User: The target is the aspartate carbamoyltransferase catalytic chain from Burkholderiaceae, possibly just one domain of it.

Target sequence: MASNMKLFRATQQTLLREAMSQLEMTREEFAARLSVSRRTLDKWLLPSESSDFRALPEMGRAYIQEILTWHSVDSSASNR

Starting nanobody, numbered sequentially along the chain: QVQLVESGGGLVQAGDSLRLACAASGITLSEYDAGWFRQAPGKEREYIARITFILGRTYYADSVKGRYTISRDNAKNTAYLQMNSLKPEDTANYYCAAALSPGKGYKVEGWEYWGQGTQVTVSS

In silico complex, binder last:
Amino acid sequence: MASNMKLFRATQQTLLREAMSQLEMTREEFAARLSVSRRTLDKWLLPSESSDFRALPEMGRAYIQEILTWHSVDSSASNR
Amino acid sequence: QVQLVESGGGLVQAGDSLRLACAASGITLSEYDAGWFRQAPGKEREYIARITFILGRTYYADSVKGRYTISRDNAKNTAYLQMNSLKPEDTANYYCAAALSPGKGYKVEGWEYWGQGTQVTVSS
């Protein structure tokens, strides 16, 4: 619960970075997991002040949070 | 310029505990994943532990699980490795590392900044 609250309020850049870190994924792998191009993922990671910044769609944010919820359950069994 | 400086290494007896510290400058370590690796003479650098930057999730190599604890103190800009029940096989040079996104965190290739290492020697 506390972990979900931090991710729920996180910036999109924070959410994406924490997800990639916990899932042990490169940007290429994570973009593939989200069914987007590497270029789209890179724009989601830009600072919100950047002219090339692209907002993460709300459904995309929810999906990442759900992946992390499921991964957290599995990682308790095979943590490395 | 970014620096990670490990400290706390030394010569100890089997069964002893030791706490390593990794003081960071030039970056705000709380914005980075932190990790610990070690390297014994003639061997490749071995993953030990990592901690994620926002949620502080911790992960360990099987060889140290249950004996080692990674942590950090954001106010001191420092990461720690608590090592308990030390064995002669733990003798190595211990390195801390930091990365914004390490990818495969158990591999060395994902880590951006590295310290120079601190030697831990465990005598039987």

Reply: All structures and binding effects here come from computation, not experiment.

User: What do Leu100Val and Gly105Gln do in the binder's CDR3?

Reply: Predicted binding is reduced, so the starting design remains the incumbent. Leu100 packs against target Arg17 and hydrogen-bonds to it through its backbone, while Gly105 only grazes target Glu24. The variant cannot be placed reliably, leaving the cause open.

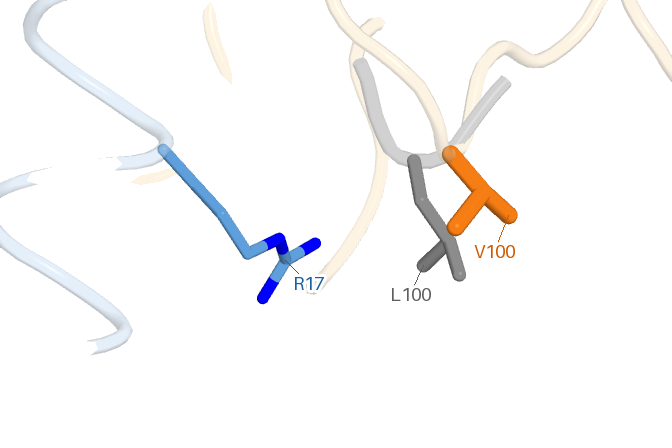
Leu100Val beside target Arg17, with the old side chain gray, the new one orange and target residues blue. Only one of the repeated predictions is pictured each time, with dashes for its possible hydrogen bonds; the text counts only contacts that most of the models share.

User: What about Phe53Leu in CDR2 with Gly105Ser?

Reply: The modelled interface improves, and this becomes the incumbent. Leu53 gives up phenylalanine's contact with target Thr14 but still packs on Arg17 and Glu18, and both it and binder Leu55 gain backbone hydrogen bonds to Glu18. Ser105 bonds to target Glu24 through backbone and hydroxyl. These gains plausibly outweigh the backbone bonds that binder Glu31 and Leu100 lose to Arg17.

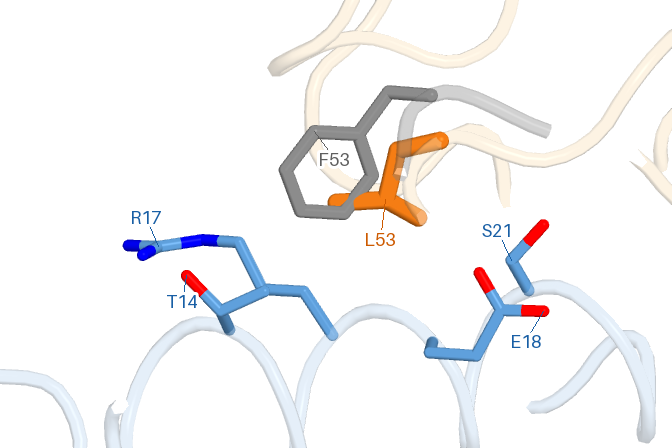
Phe53Leu near target Thr14, Arg17 and Glu18.

User: And Thr52Tyr with Arg57Thr, both in CDR2?

Reply: This variant comes out far behind in the prediction, with no dependable placement. In the incumbent, Thr52 hydrogen-bonds to target Glu18, while Arg57 lies against target Gln22 and Ser72 and bonds to Ser75. Tyrosine may be too bulky, or threonine too short.

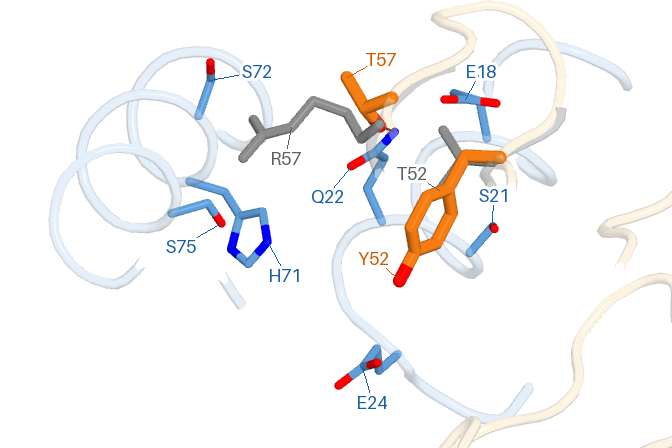
Thr52Tyr and Arg57Thr with target Glu18, Gln22, Ser72 and Ser75.

User: How does Asp33Tyr in CDR1 fare alongside Leu53Arg?

Reply: Predicted binding is sharply reduced. Asp33 hydrogen-bonds to target Ser21, and Leu53 rests against target Arg17 and Glu18. An arginine there might be repelled by Arg17, but the variant's position is too uncertain to tell.

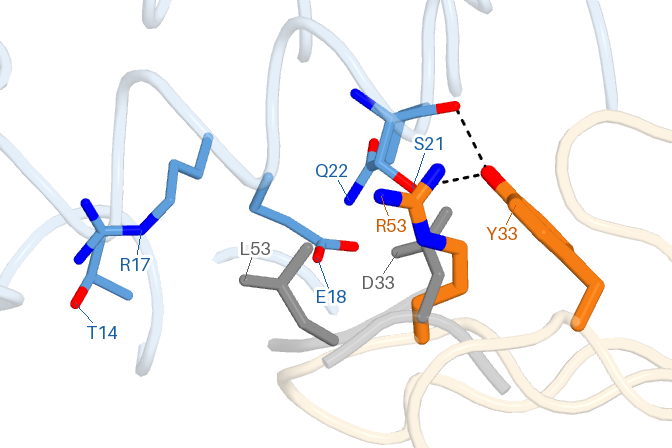
Asp33Tyr and Leu53Arg near target Arg17, Glu18 and Ser21.

User: Suppose Arg57Gly is paired with Tyr106Val in CDR3?

Reply: The modelled interface deteriorates. Glycine keeps none of Arg57's contacts with target Gln22, Ser72 and Ser75, whereas Val106 brushes target Glu24 much as tyrosine does. Losing arginine's reach is the likelier cause.

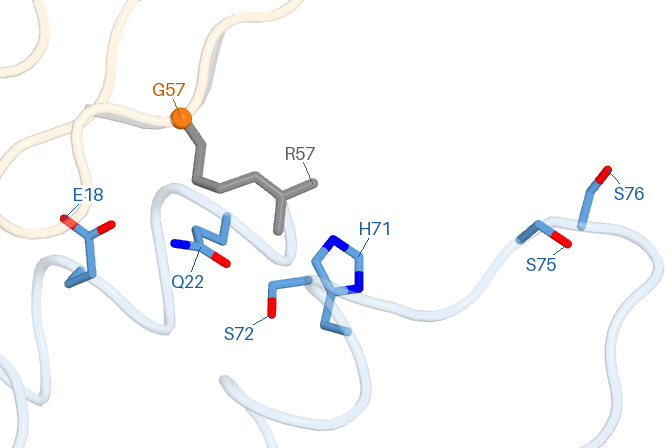
Arg57Gly facing target Gln22, Ser72 and Ser75.

User: What happens with Thr52Asn and Leu53Phe?

Reply: The pair comes out behind in the prediction. Asn52 preserves the hydrogen bond to target Glu18. Phe53 regains target Thr14, and the backbone bonds to Arg17 return, but binder residues 53 and 55 lose theirs to Glu18 and Arg57 leaves target Ser72. This largely reverses the earlier trade, suggesting that backbone bonding to Glu18 is worth more.

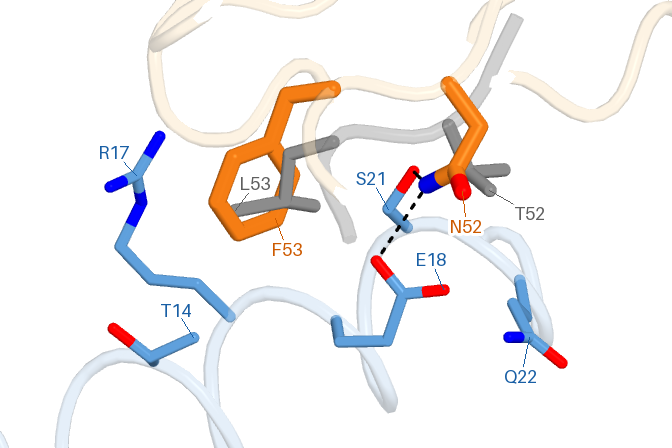
Thr52Asn and Leu53Phe beside target Thr14, Arg17 and Glu18.

User: What about Tyr59Ser in CDR2 with Tyr106Asn?

Reply: Predicted binding is greatly reduced, and no clear binding arrangement emerges. Tyr59 only skims target Gln22, His71 and Ser75, and Tyr106 skims target Glu24. Such light contacts don't explain the loss; the rings may support the binder's own shape.

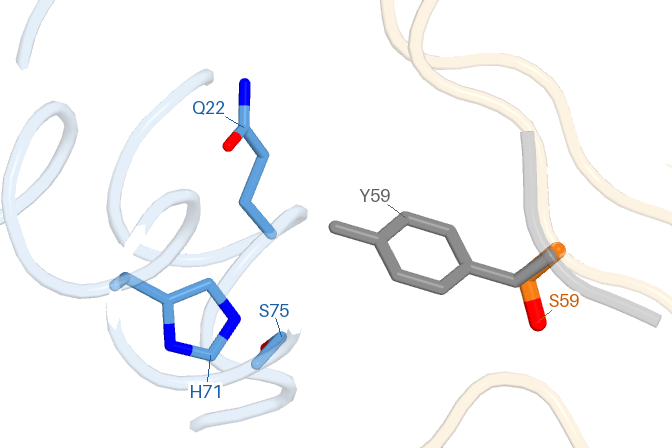
Tyr59Ser near target Gln22, His71 and Ser75.

User: And Leu53His with Lys104Tyr in CDR3?

Reply: The modelled interface deteriorates badly, with the binder's position unresolved. Lys104 forms a salt bridge with target Glu29, which neutral tyrosine cannot replace, and bonds to the backbone of target Glu24. Histidine may also pack less well than leucine against target Arg17 and Glu18.

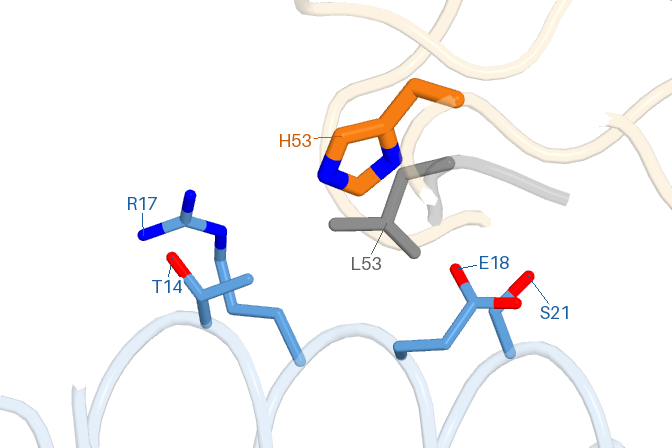
Leu53His beside target Arg17 and Glu18.

User: How do Leu100Phe and Ser101Glu fare in CDR3?

Reply: They come out ahead in the prediction and join the incumbent. Phe100 still packs on target Arg17, and both it and binder Glu31 recover backbone bonds to that residue. Where Ser101 only grazes target Arg17 and Met20, Glu101 packs on Arg17 and forms a salt bridge with target Arg27. An acid suits this basic patch, though either substitution could be responsible.

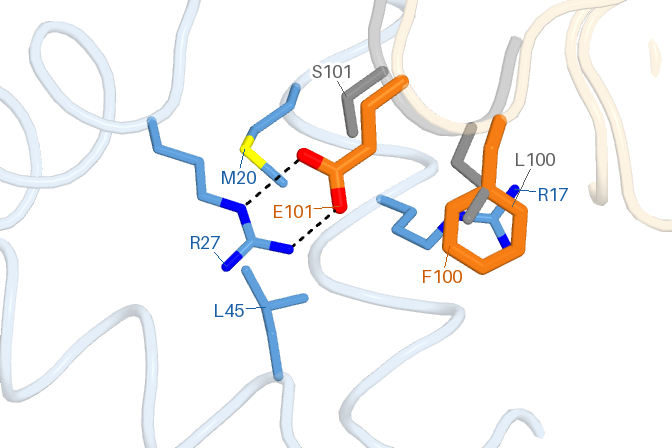
Leu100Phe and Ser101Glu with target Arg17, Met20 and Arg27.

User: What do Tyr59Glu and Lys104Gln do?

Reply: Predicted binding is heavily reduced, and the model finds no convincing fit. Glutamine lacks the charge behind Lys104's salt bridge with target Glu29. Glutamate replaces a ring lying loosely by target Gln22, His71, Ser75 and Asn79. Either change could hurt.

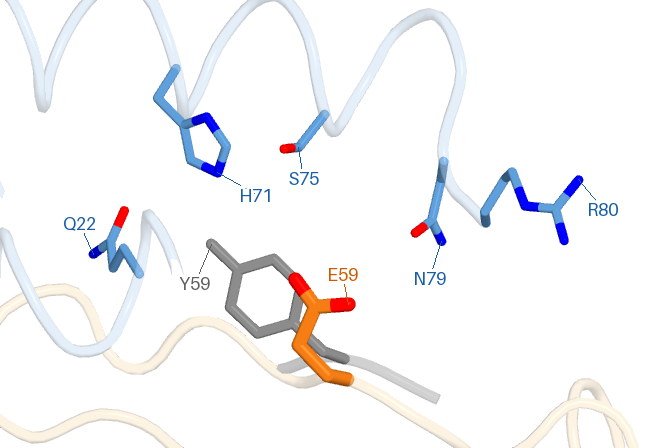
Tyr59Glu near target Gln22, His71, Ser75 and Asn79.

User: What about Leu53Ser with Tyr59Ile?

Reply: This falls far behind in the prediction. Ser53 loses leucine's packing and backbone bond to target Glu18, merely grazing Arg17, and Ile59 has no lasting target contact. Binder Thr52 also loses its bond to Glu18, and Glu31 its bond to Arg17, suggesting that the whole patch loosens.

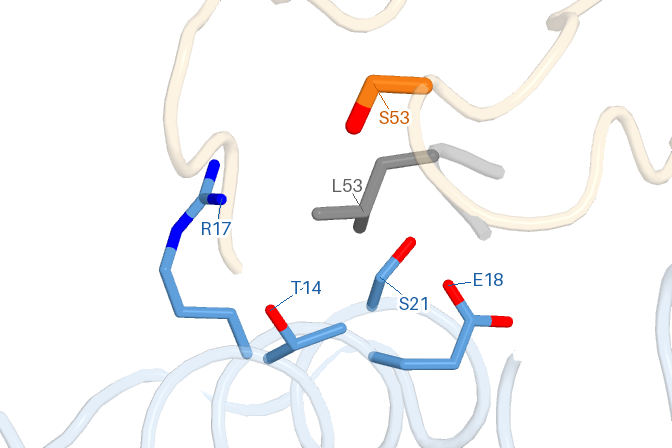
Leu53Ser beside target Arg17 and Glu18.

User: And Thr52Arg with Tyr59His?

Reply: The modelled interface deteriorates markedly. Arg52 bonds to the backbone of target Ser21 and forms a salt bridge with Glu24, while His59 packs on target Arg80. But binder positions 52 and 53 both lose hydrogen bonds to target Glu18, and binder Arg50 stops packing on Glu24. The new contacts apparently cannot repay those displaced.

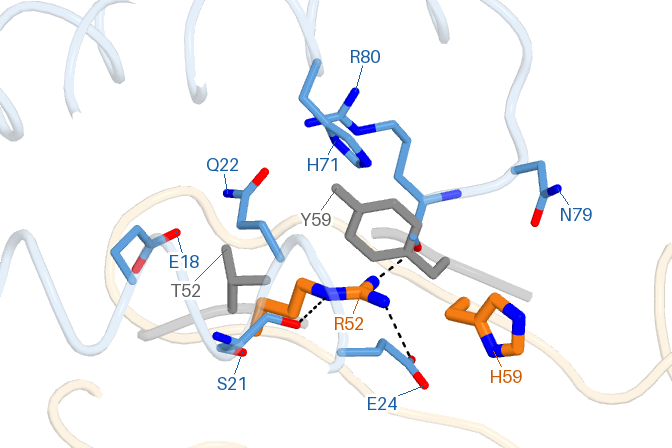
Thr52Arg and Tyr59His among target Glu18, Ser21, Glu24 and Arg80.

User: What happens with Leu53Gly and Leu55Tyr in CDR2?

Reply: Predicted binding is reduced. Tyr55 keeps target Leu7 and Glu18, swaps Ser3 for Lys6 and adds a backbone bond to Glu18. Gly53, however, loses its packing and backbone bond, scarcely reaching Glu18, and binder Ile54 leaves Lys6. The missing leucine at 53 may outweigh anything tyrosine adds.

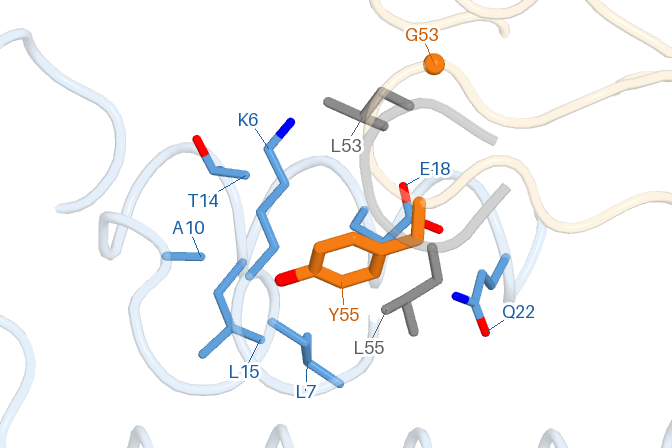
Leu53Gly and Leu55Tyr near target Lys6, Leu7 and Glu18.

User: How about Glu101Ser with Lys104Arg?

Reply: The prediction puts this far behind. Ser101 bonds to the backbone of target Met25 but forfeits the Arg27 salt bridge and Arg17 packing. Arg104 still pairs with target Glu29 yet loses lysine's bond to the Glu24 backbone, so keeping that charge does not preserve every contact. Binder Phe100 also loses its bond to Arg17.

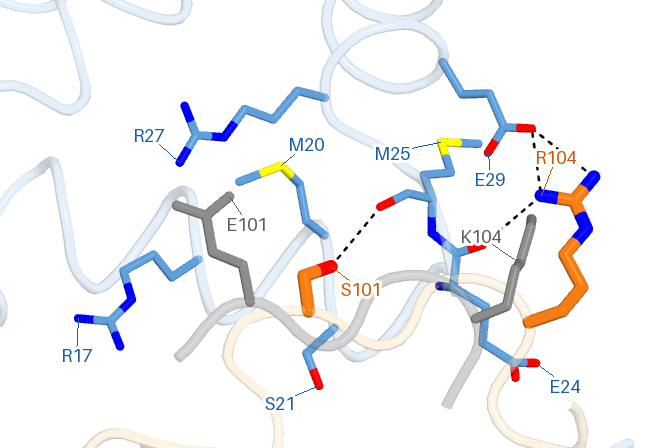
Glu101Ser and Lys104Arg with target Glu24, Met25, Arg27 and Glu29.

User: And Arg50His in CDR2 with Ser105His?

Reply: The modelled interface deteriorates severely. Arg50 hydrogen-bonds to target Ser21 and packs on Glu24, whereas His50 makes no stable contact. His105 loses serine's bonds to Glu24 and only brushes Ser21. Binder Thr52 and Tyr59 pick up target Gln22, but that seems poor compensation for releasing Glu24 at both positions.

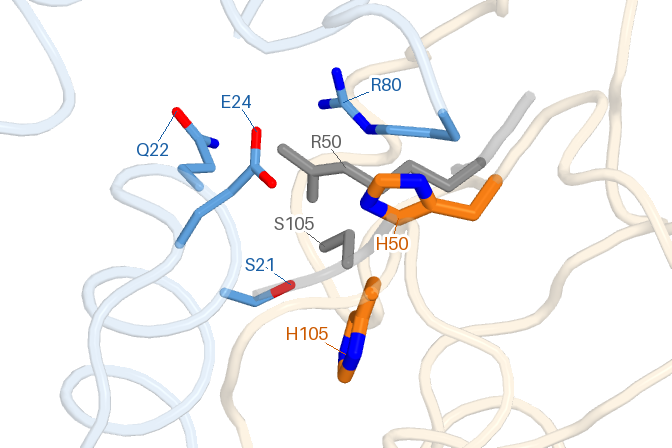
Arg50His and Ser105His around target Ser21, Gln22 and Glu24.

User: What about Asp33Arg with Leu55Val?

Reply: Predicted binding is improved, making this the incumbent. Val55 gives up target Ser3 but stays against Leu7 and Glu18, gaining a backbone bond to Glu18. Arg33 loses aspartate's hydrogen bond to target Ser21. Elsewhere, binder Tyr47 gains packing on target Arg80 and Arg50 bonds to the Gln22 backbone, while Phe100 and Glu101 each lose a contact with Arg17. The smaller valine may let the loop settle, though its effect isn't isolated.

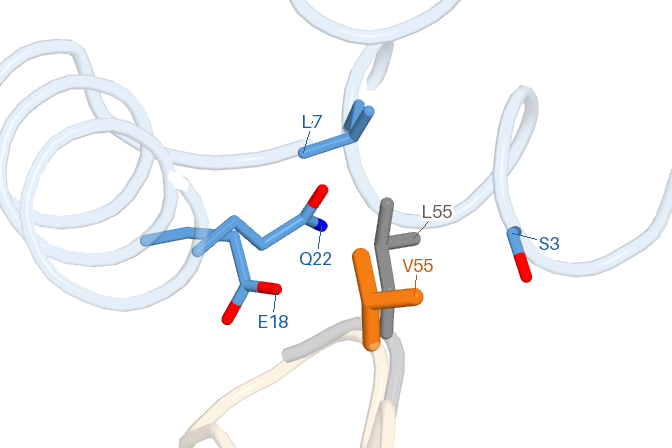
Leu55Val near target Ser3, Leu7 and Glu18.

User: Which design is best overall?

Reply: That last variant, carrying Asp33Arg, Phe53Leu, Leu55Val, Leu100Phe, Ser101Glu and Gly105Ser. It comes out far ahead of the start in the prediction, with a confidently modelled interface.

Final sequence: QVQLVESGGGLVQAGDSLRLACAASGITLSEYRAGWFRQAPGKEREYIARITLIVGRTYYADSVKGRYTISRDNAKNTAYLQMNSLKPEDTANYYCAAAFEPGKSYKVEGWEYWGQGTQVTVSS

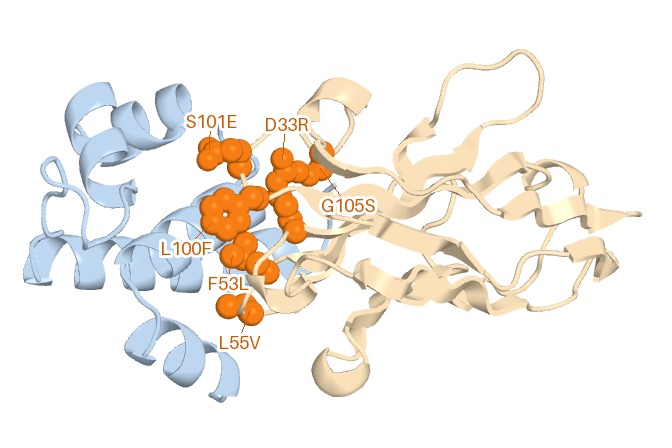
The final complex, with the target pale blue, the binder pale orange and side chains that differ from the start as orange spheres.

User: What does this target want from a binder?

Reply: The predictions favor a CDR2 wrapped around target Glu18, with a small hydroxyl at binder Thr52 and aliphatic Leu53, Ile54 and Val55 packing there while their backbones form hydrogen bonds. Long, basic Arg50 reaches target Ser21, Gln22 and Glu24, and Arg57 spans Gln22, Ser72 and Ser75.

In CDR3, they favor hydrophobic Phe100 against target Arg17, acidic Glu101 opposite Arg27, Lys104 linking Glu29 with the Glu24 backbone, and small, polar Ser105 bonding to Glu24. Binder Tyr47, Tyr59 and Tyr106 supply aromatic packing against target Arg80.

They disfavor bulk at binder position 52, tiny or polar residues at 53, shortening Arg50 or Arg57, and replacing Tyr59 or Lys104, even lysine with arginine. Because every variant changes two residues, these preferences remain inferences.